The starting design is a 63-residue minibinder that lays its third helix along a helix of the target, restriction endonuclease subunit S from Hymenobacter (possibly just one domain of it). All structures and binding outcomes here come from computer prediction, not measurement.

Target sequence: MILLQELVDIVSGATLREKPTPEPDGSLYIIQVRDVASPYNELADDPLRTELPSVPKQQFLQPQDILLLAKGPRNPAVLYTKPWPRAIAMSFFFRLRVHDPATTDAGYLTWYLNSTPGQAALQSLRQGSSVAGITKPLLGCLEIPLPNLQVQRHIAHVADALRREAKLADSLREKRALAIEQALLTQINTEE

Starting design: MEDIEKKLEKMSAEELKELRSSITFNLGNLEEIILKLLINIQIIKKQSKFLDKGNFEKYIKNF

The two are predicted to dock like this:
């Protein structure tokens, strides 16, 4: 077991001074709580877009960053894999960035944080007196099992494939249900 | 691996189902688990395309 703060840099998400104006062609992507789908722990493809030219470069997300939702009743973790070079996460998130990818796989960490034991550990950090949710110091003290990198990468690959399969299967079920409904509706057609 | 996914993508739905049933589910072998999941992903994508194109009869035959 290793402390999370020894594996990643933990940074709070951005706080903006002013409400951003939606710009459909804007170069800045803003990731909010509503962009996280709980069942699949995936970022939506349509976050808020805007133009804000003065965002500090260190605020931008990088591939393999992990977004952990620290506030609210659930604490999903999402691996950032989007191609958007100018994207920031809002302050309900912590951004976790792996120190050394040669020893620690971000996909593995994302899987563990979303696992039953990971969620139980995260829930134990939520103190009754803390209305802000999980604090950065407490999150840094979270203990993480760290197998060798090959095992981590295999687990990450299984987790990614399982998530992708589950999402596609659910979408197919919904499409089938609608197609069957359409077929049934044709049975009630009358010339009247 | 990407090479494996590309090979699976070129296979027919019938070939994918035959390949899937030839794989023993072994929790001790993560590579077999990954392959079975990737096969399922391709089968689901093909079935979804039948419904997207309104080809309900082909979907039902594979249901």
């Amino acid at each position: 077991m290793i402390l999370l703060q020894e594996l990643v840099d933990i940074v709070s998400g951005a706080t903006l001074r002013e409400k951003p104006t939606p710009e459909p062609d804007g170069s800045l992507y803003i990731i909010q709580v509503r962009d996280v789908a709980s069942p699949y722990n995936e970022l939506a493809d349509d976050p808020l877009r805007t133009e804000l030219p003065s965002v500090p470069k260190q605020q931008f997300l990088q591939p393999q960053d992990i977004l952990l939702l620290a506030k609210g009743p659930r604490n999903p973790a999402v691996l950032y894999t989007k191609p958007w070079p100018r994207a920031i996460a809002m302050s309900f998130f912590f951004r976790l960035r792996v120190h050394d990818p040669a020893t620690t796989d971000a996909g593995y960490l994302t899987w563990y944080l979303n696992s039953t034991p990971g969620q139980a550990a995260l829930q134990s950090l939520r103190q009754g007196s803390s209305v802000a949710g999980i604090t950065k110091p407490l999150l840094g003290c979270l203990e993480i099992p760290l197998p060798n990198l090959q095992v981590q990468r295999h687990i990450a690959h299984v987790a990614d494939a399982l998530r992708r399969e589950a999402k596609l299967a659910d979408s197919l079920r919904e499409k089938r249900a609608l197609a069957i409904e359409q077929a049934l509706l044709t049975q009630i057609n009358t010339e009247e | 691996m990407e090479d494996i996914e590309k090979k699976l993508e070129k296979m027919s739905a019938e070939e994918l189902k035959e390949l899937r049933s030839s794989i023993t589910f072994n929790l001790g072998n993560l590579e077999e688990i990954i392959l079975k999941l990737l096969i399922n992903i391709q089968i689901i994508k093909k079935q979804s395309k039948f419904l997207d194109k309104g080809n309900f009869e082909k979907y039902i035959k594979n249901f």

The site runs from His154 to Ile180, and residues in that range are always the target's, while those numbered up to 63 are the binder's. Leu30, Ile34, Leu37, Ile41 and Ile44 form a nonpolar ridge against the target from His154 to Leu172. Leu51, Phe56, Tyr59 and Phe63 continue the contact around Lys175, Arg176 and Ala179. Glu5 forms a salt bridge with Arg164, and Asp52 with Lys175. Each trial mutates the template, meaning the best design so far, and is compared with it.

E31F/L37F/F63Y is a better binder than the template: agree or disagree? Disagree; it is predicted to bind worse. Phe37, in the third helix, meets the same Ala161, Leu162 and Glu165 as leucine, so its bulk reaches nothing new. Position 31 loses its faint touch on His154, and the terminal Tyr63 only grazes Arg176. The cost cannot be assigned to one mutation.

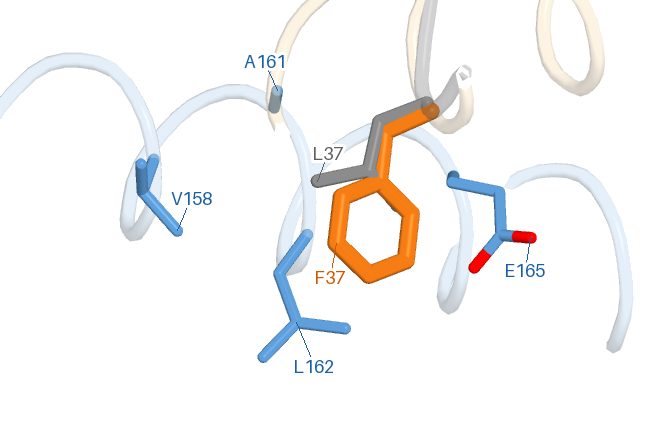
L37F beside the target's Val158, Ala161, Leu162 and Glu165, with the old side chain in gray, the new in orange and target residues in blue. These views use one predicted model apiece and draw its polar contacts as dashes; only those that persist from model to model count as bonds in the text.

Would N40D/L51M/Y59D be a step backward? No, in the prediction it is more like standing still, and the template stays. Asp40 puts a negative charge near Glu165, Met51 keeps Arg176 but drops Lys175, and Asp59 lets go of Arg176. These look like losses, so the contacts do not explain the tie.

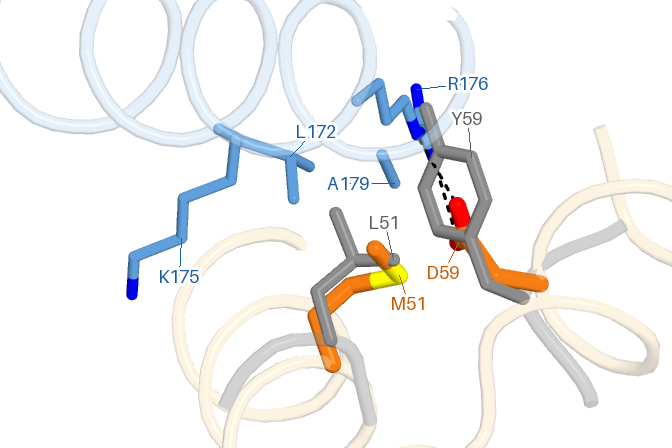
L51M and Y59D with the target's Leu172, Lys175, Arg176 and Ala179.

Does I34Y/L37Y/S48I/F56Y reduce affinity for the target? No, it raises predicted affinity and becomes the template. Tyr34 adds Ala161 to its contacts with His157 and Val158. Ile48 trades serine's hydrogen bond to Lys175 for packing against Leu172 and Lys175, whose long carbon stem suits a nonpolar neighbor. Tyr37 keeps leucine's partners, and Tyr56 retains Ala179 but loses Ile180. Wider packing at 34 and 48 plausibly helps, though neither is tested alone.

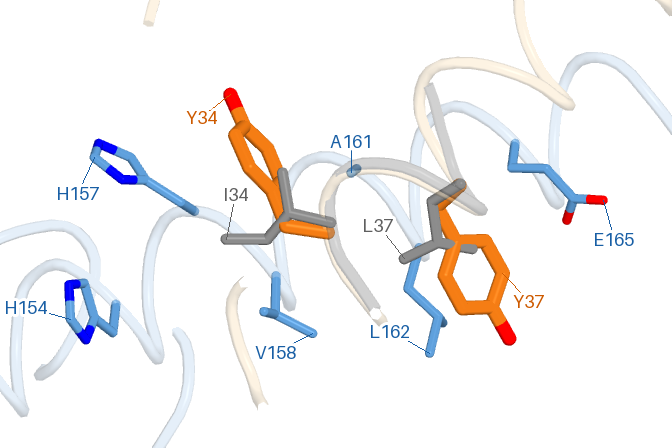
L37Y and I34Y with the target's His157, Val158, Ala161, Leu162 and Glu165.

E5W/I33D/I41F/Y56L improves on the template: agree or disagree? Disagree; predicted binding is far worse, with no reliable placement of the binder. The old contacts suggest why. Tryptophan cannot replace Glu5's salt bridge, Asp33 brings charge near nonpolar Val158, and a ring may not fit where Ile41 sits among Ala161, Arg164, Glu165 and Leu168.

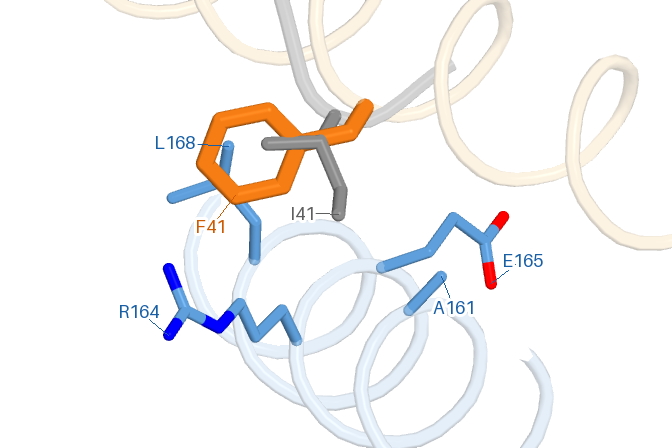
I41F with the target's Ala161, Arg164, Glu165 and Leu168.

Would L30V/I44W/I48Y/Y59Q set the binder back? Yes, modelled binding worsens greatly, and again no trustworthy arrangement emerges. Ile44 lies against Glu165, Leu168, Ala169 and Leu172, with Ile48 one turn along, so two large rings here could hold the helices apart. The mutations also shorten Leu30 and remove the ring of Tyr59, which packs against Arg176 and hydrogen-bonds to it.

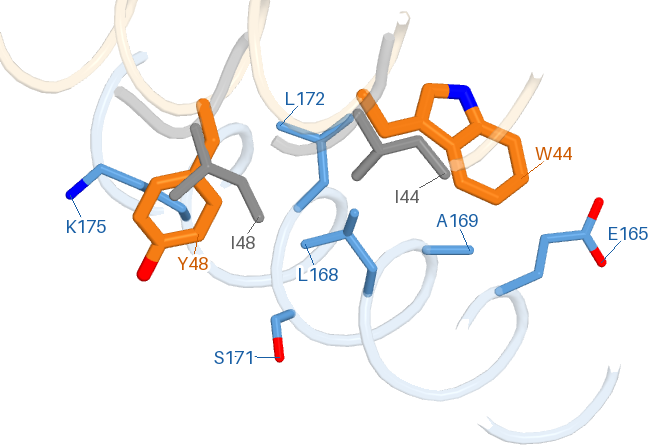
I44W and I48Y with the target's Leu168, Ala169, Leu172 and Lys175.

Does I41Y/I44Q/Q47Y/Y59E lower affinity? Yes, it lowers predicted affinity despite some added contacts. Gln44 hydrogen-bonds to Glu165 and the backbone of Ala169, and Tyr47 reaches Arg176. However, Tyr41 loses Ala161, and Glu59 makes no lasting contact despite being opposite in charge to Arg176. The new hydrogen bonds may not repay the cost of placing a polar group between leucines.

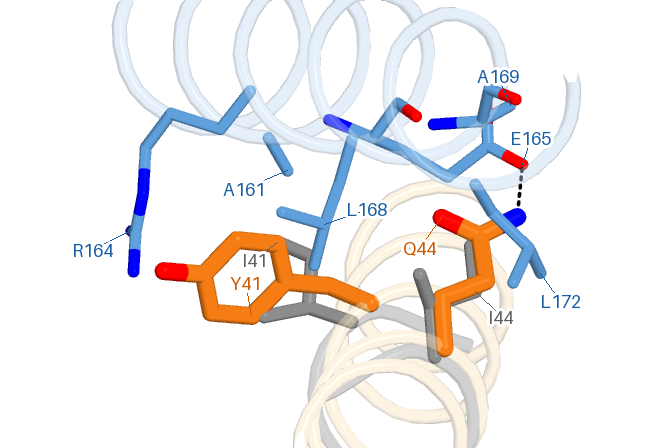
I44Q and I41Y with the target's Ala161, Glu165, Leu168, Ala169 and Leu172.

A13I/Q47L outdoes the template: agree or disagree? Agree; it is predicted to bind better, and both mutations carry forward. Leu47 rests on Leu172 as glutamine did, but pairs it with a fully nonpolar side chain, a likely source of the gain. Position 13, in the second helix, stays off the target, though an effect through the binder's own fold is possible.

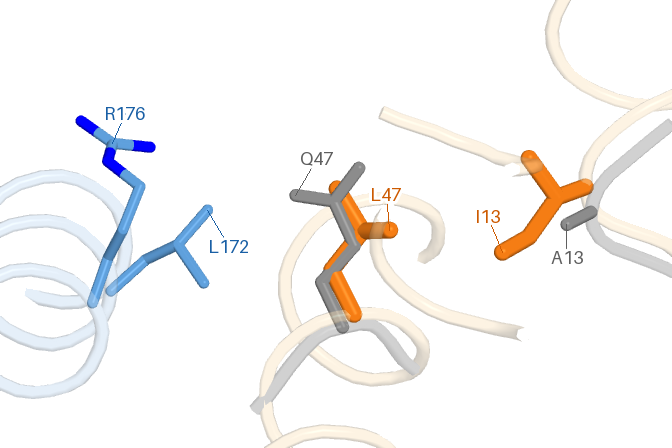
Q47L and A13I, with the target's Leu172 and Arg176.

Would Y34N/I41H/Y56W/Y59R be a step backward? Yes, a large one in the prediction, which cannot place the binder with confidence. Small, polar Asn34 is unlikely to cover His157, Val158 and Ala161 as tyrosine does. His41 puts a polar ring in the middle of the nonpolar ridge, Trp56 adds bulk by Ala179, and Arg59 could repel Arg176. Any of these may contribute.

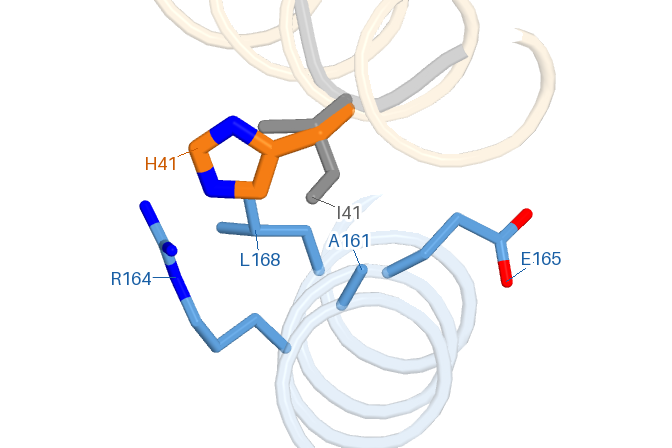
I41H with the target's Ala161, Arg164, Glu165 and Leu168.

Does Y34F/L47H/L51P weaken binding? Yes, predicted affinity falls sharply. Phe34 and His47 keep their predecessors' partners, but Pro51 loses both Lys175 and Arg176. The Asp52 salt bridge and the Tyr59 hydrogen bond vanish too. Proline cannot donate a backbone hydrogen bond, so it probably distorts this late part of the third helix.

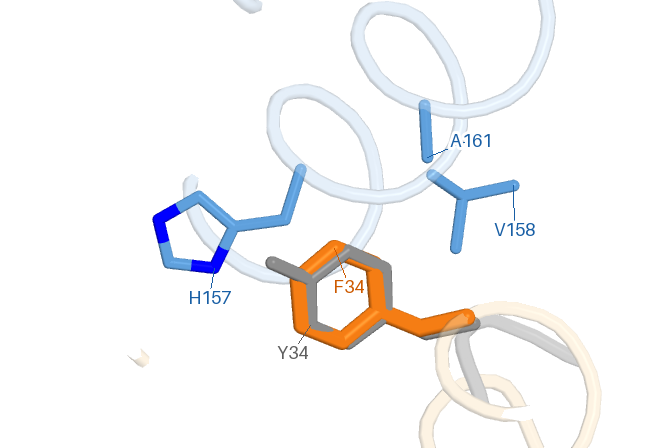
Y34F with the target's His157, Val158 and Ala161.

E31P/K36R/Y37L/F50L makes a better binder: agree or disagree? Agree; predicted binding improves, and this is the new template. Pro31 packs against His154 where glutamate had formed a hydrogen bond. It sits near the start of the third helix, where proline is generally easier to accommodate. The restored Leu37 covers Ala161, Leu162 and Glu165 with less bulk than tyrosine, while Arg36 and Leu50 have no steady target partner. The contacts do not single out a cause.

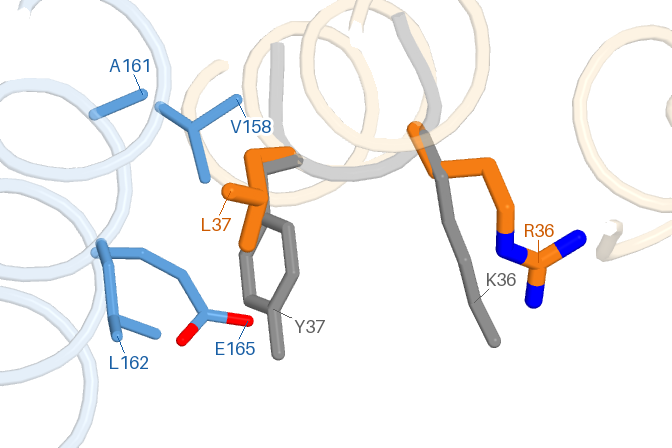
Y37L and K36R, with the target's Val158, Ala161, Leu162 and Glu165.

Would M1Y/P31F/I48N/Y59Q be a setback? Yes, computed binding is much worse. Tyr1 gains His157, but Phe31 loses His154. Asn48 exchanges packing on Leu172 and Lys175 for a hydrogen bond to Lys175, much like the original serine, and Gln59 only brushes Leu172 and Arg176. Thinner nonpolar cover around Leu172 is one reasonable reading.

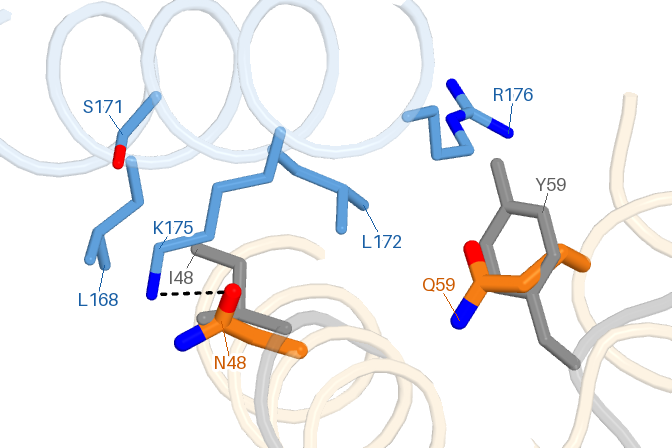
I48N and Y59Q with the target's Leu172, Lys175 and Arg176.

Does N40L/D52S reduce affinity? Yes, predicted affinity drops steeply. Leu40 still touches Glu165 but cannot make asparagine's hydrogen bond, and Ser52 gives up the salt bridge to Lys175. The binder shifts, also separating Glu5 from Arg164 and Tyr59 from Arg176. These polar contacts may help hold the helix in register, although the earlier tie that included N40D suggests asparagine itself is not essential.

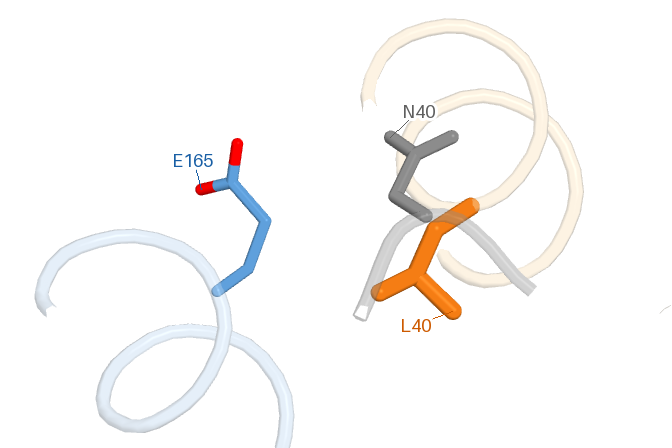
N40L beside the target's Glu165.

I33M/Q42E/N62Y beats the template: agree or disagree? Disagree; predicted binding is about equal, so the template stands. Met33 settles against Val158, which isoleucine only grazed, while positions 42 and 62 make no steady contact before or after. A little more packing at the edge brings no evident benefit in this combination.

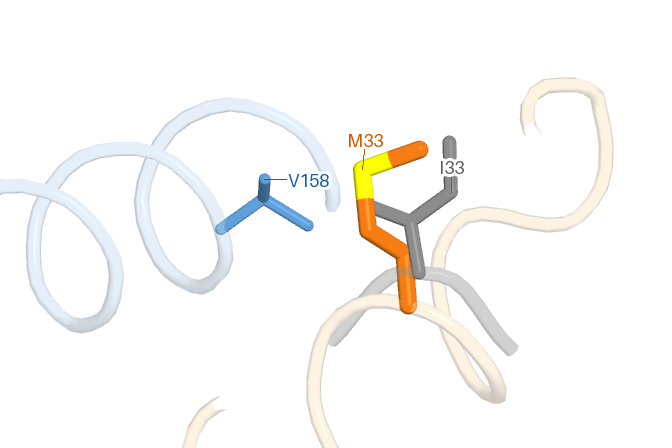
I33M beside the target's Val158.

Would P31Q/Y34F/I44V/D52Y be a step backward? Yes, predicted binding worsens a great deal. Val44, one carbon shorter than isoleucine, keeps Leu168 and Leu172 but no longer reaches Ala169. Tyr52 leans on Lys175 without a salt bridge, Gln31 loses His154, and Phe34 keeps tyrosine's partners. Several losses along the helix may add up.

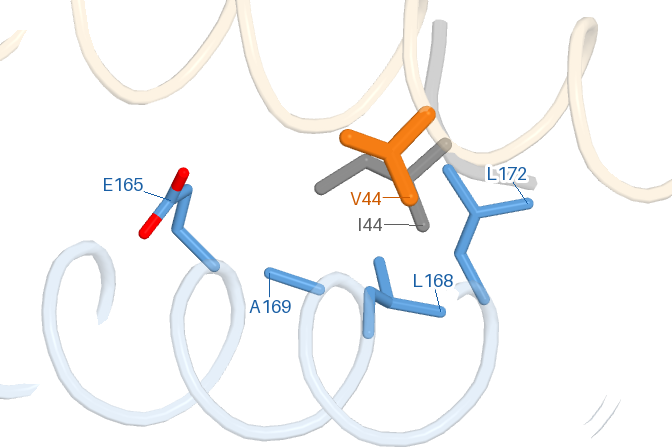
I44V with the target's Glu165, Leu168, Ala169 and Leu172.

Does E5N/L30H/L37W/L51A cost affinity? Yes, the predicted loss is large. Asn5 drops the salt bridge to Arg164. His30 only skims His154, whereas leucine packed against His154, Ile155 and Val158. Trp37 loses Ala161 despite its size, and Ala51 falls short of Arg176. Tyr59 moves onto Leu172 but loses its hydrogen bond to Arg176. With so much disturbed, no one mutation can be blamed.

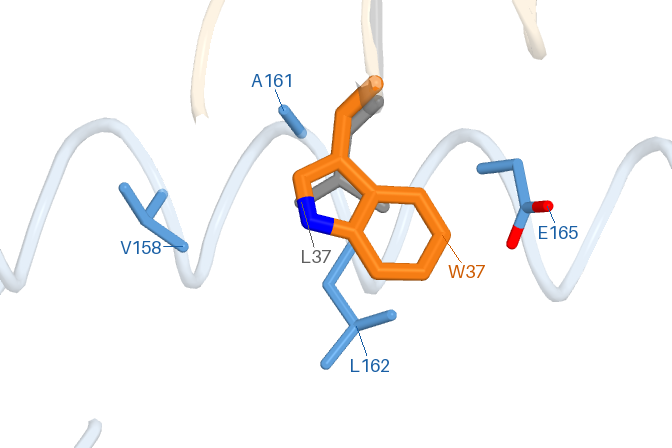
L37W with the target's Val158, Ala161, Leu162 and Glu165.

D3E/Y59F/F63Y is a better binder than the template: agree or disagree? Agree; it is predicted to bind better and takes over as template. Phe59, in the fourth helix, gives up a hydrogen bond but packs against both Leu172 and Arg176. Tyr63 rests on Arg176, which phenylalanine was only brushing. Glu3 stays off the target, and Pro31 loses His154. Aromatic rings suit arginine's flat charged group, which may explain the gain, but F63Y also appeared in a weaker variant, so its value may depend on its neighbors.

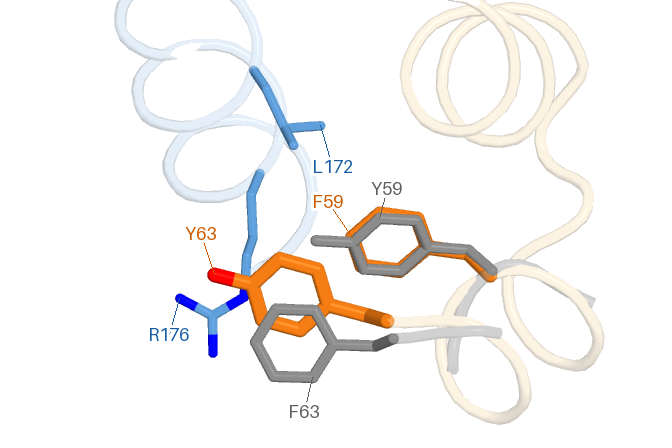
Y59F and F63Y with the target's Leu172 and Arg176.

Would N29S/K53T set the binder back? No, predicted binding stays about level, and the template is kept. Neither position 29, in a loop, nor position 53, in the third helix, has a steady target contact with either side chain, which fits the lack of effect.

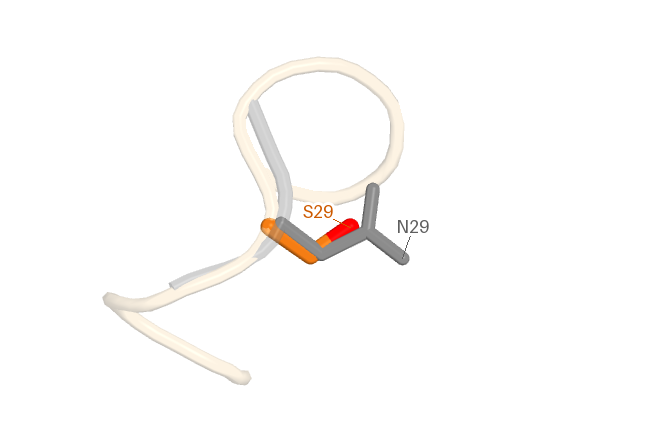
N29S, with no target residue close enough to be drawn.

Does Y34F/L38A/Y63K reduce affinity? Yes, it reduces predicted affinity. Lys63 loses the ring's contact with Arg176 and shares that residue's positive charge. Ala38 gives up leucine's light touch on Ala161 and Arg164. Phe34 again keeps the same partners; every variant carrying it fares worse, but always alongside other mutations, so the role of the tyrosine hydroxyl is unsettled.

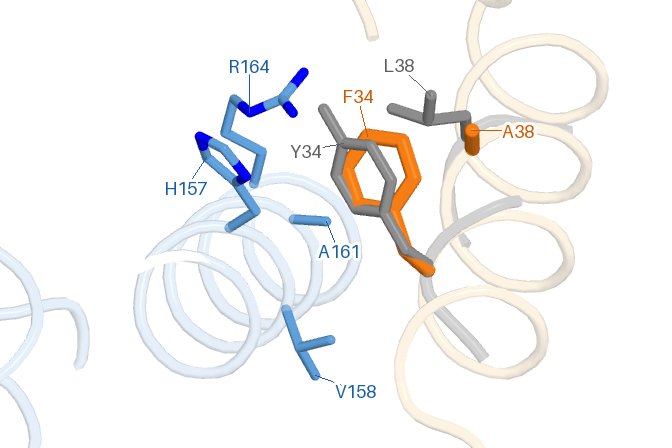
Y34F and L38A with the target's His157, Val158, Ala161 and Arg164.

The best design overall is the template produced by D3E/Y59F/F63Y. It is predicted to bind far better than the starting design, with a confidently modelled interface.

Final design: MEEIEKKLEKMSIEELKELRSSITFNLGNLPEIYLRLLINIQIIKKLIKLLDKGNYEKFIKNY

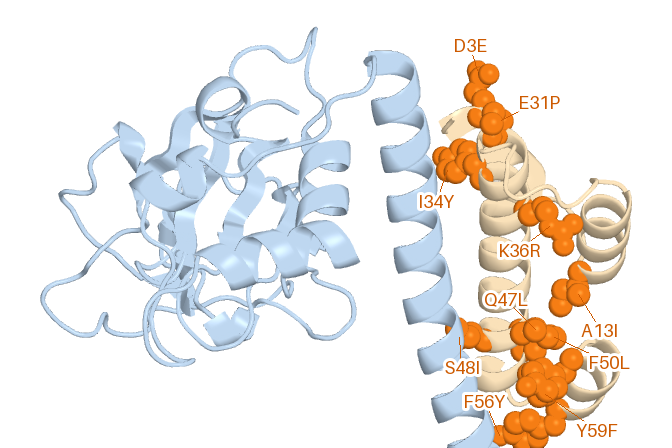
The whole final complex, with the target in pale blue, the binder in pale orange and side chains that differ from the start as orange spheres.

Against this target, the predictions favor a continuous ridge of mostly medium-sized nonpolar side chains on the binder's third helix. Leu30 covers His154 and Val158, Leu37 and Ile41 flank Ala161, and Ile44 spans Leu168, Ala169 and Leu172. Leu47, Ile48 and Leu51 extend the ridge over Leu172, Lys175 and Arg176. Rings are favored toward the ends: Tyr34 over His157, Val158 and Ala161, Tyr56 on Ala179, and Phe59 and Tyr63 against Arg176. The favored designs also keep polar partners for the target's charges, with Glu5 at Arg164, Asn40 at Glu165 and Asp52 at Lys175.

The predictions disfavor variants with rings at 41 or 44, a shorter or polar residue at 44, proline at 51, or the loss of either salt bridge. Because mutations are always tried in groups, these are patterns across combinations rather than proven effects of single residues.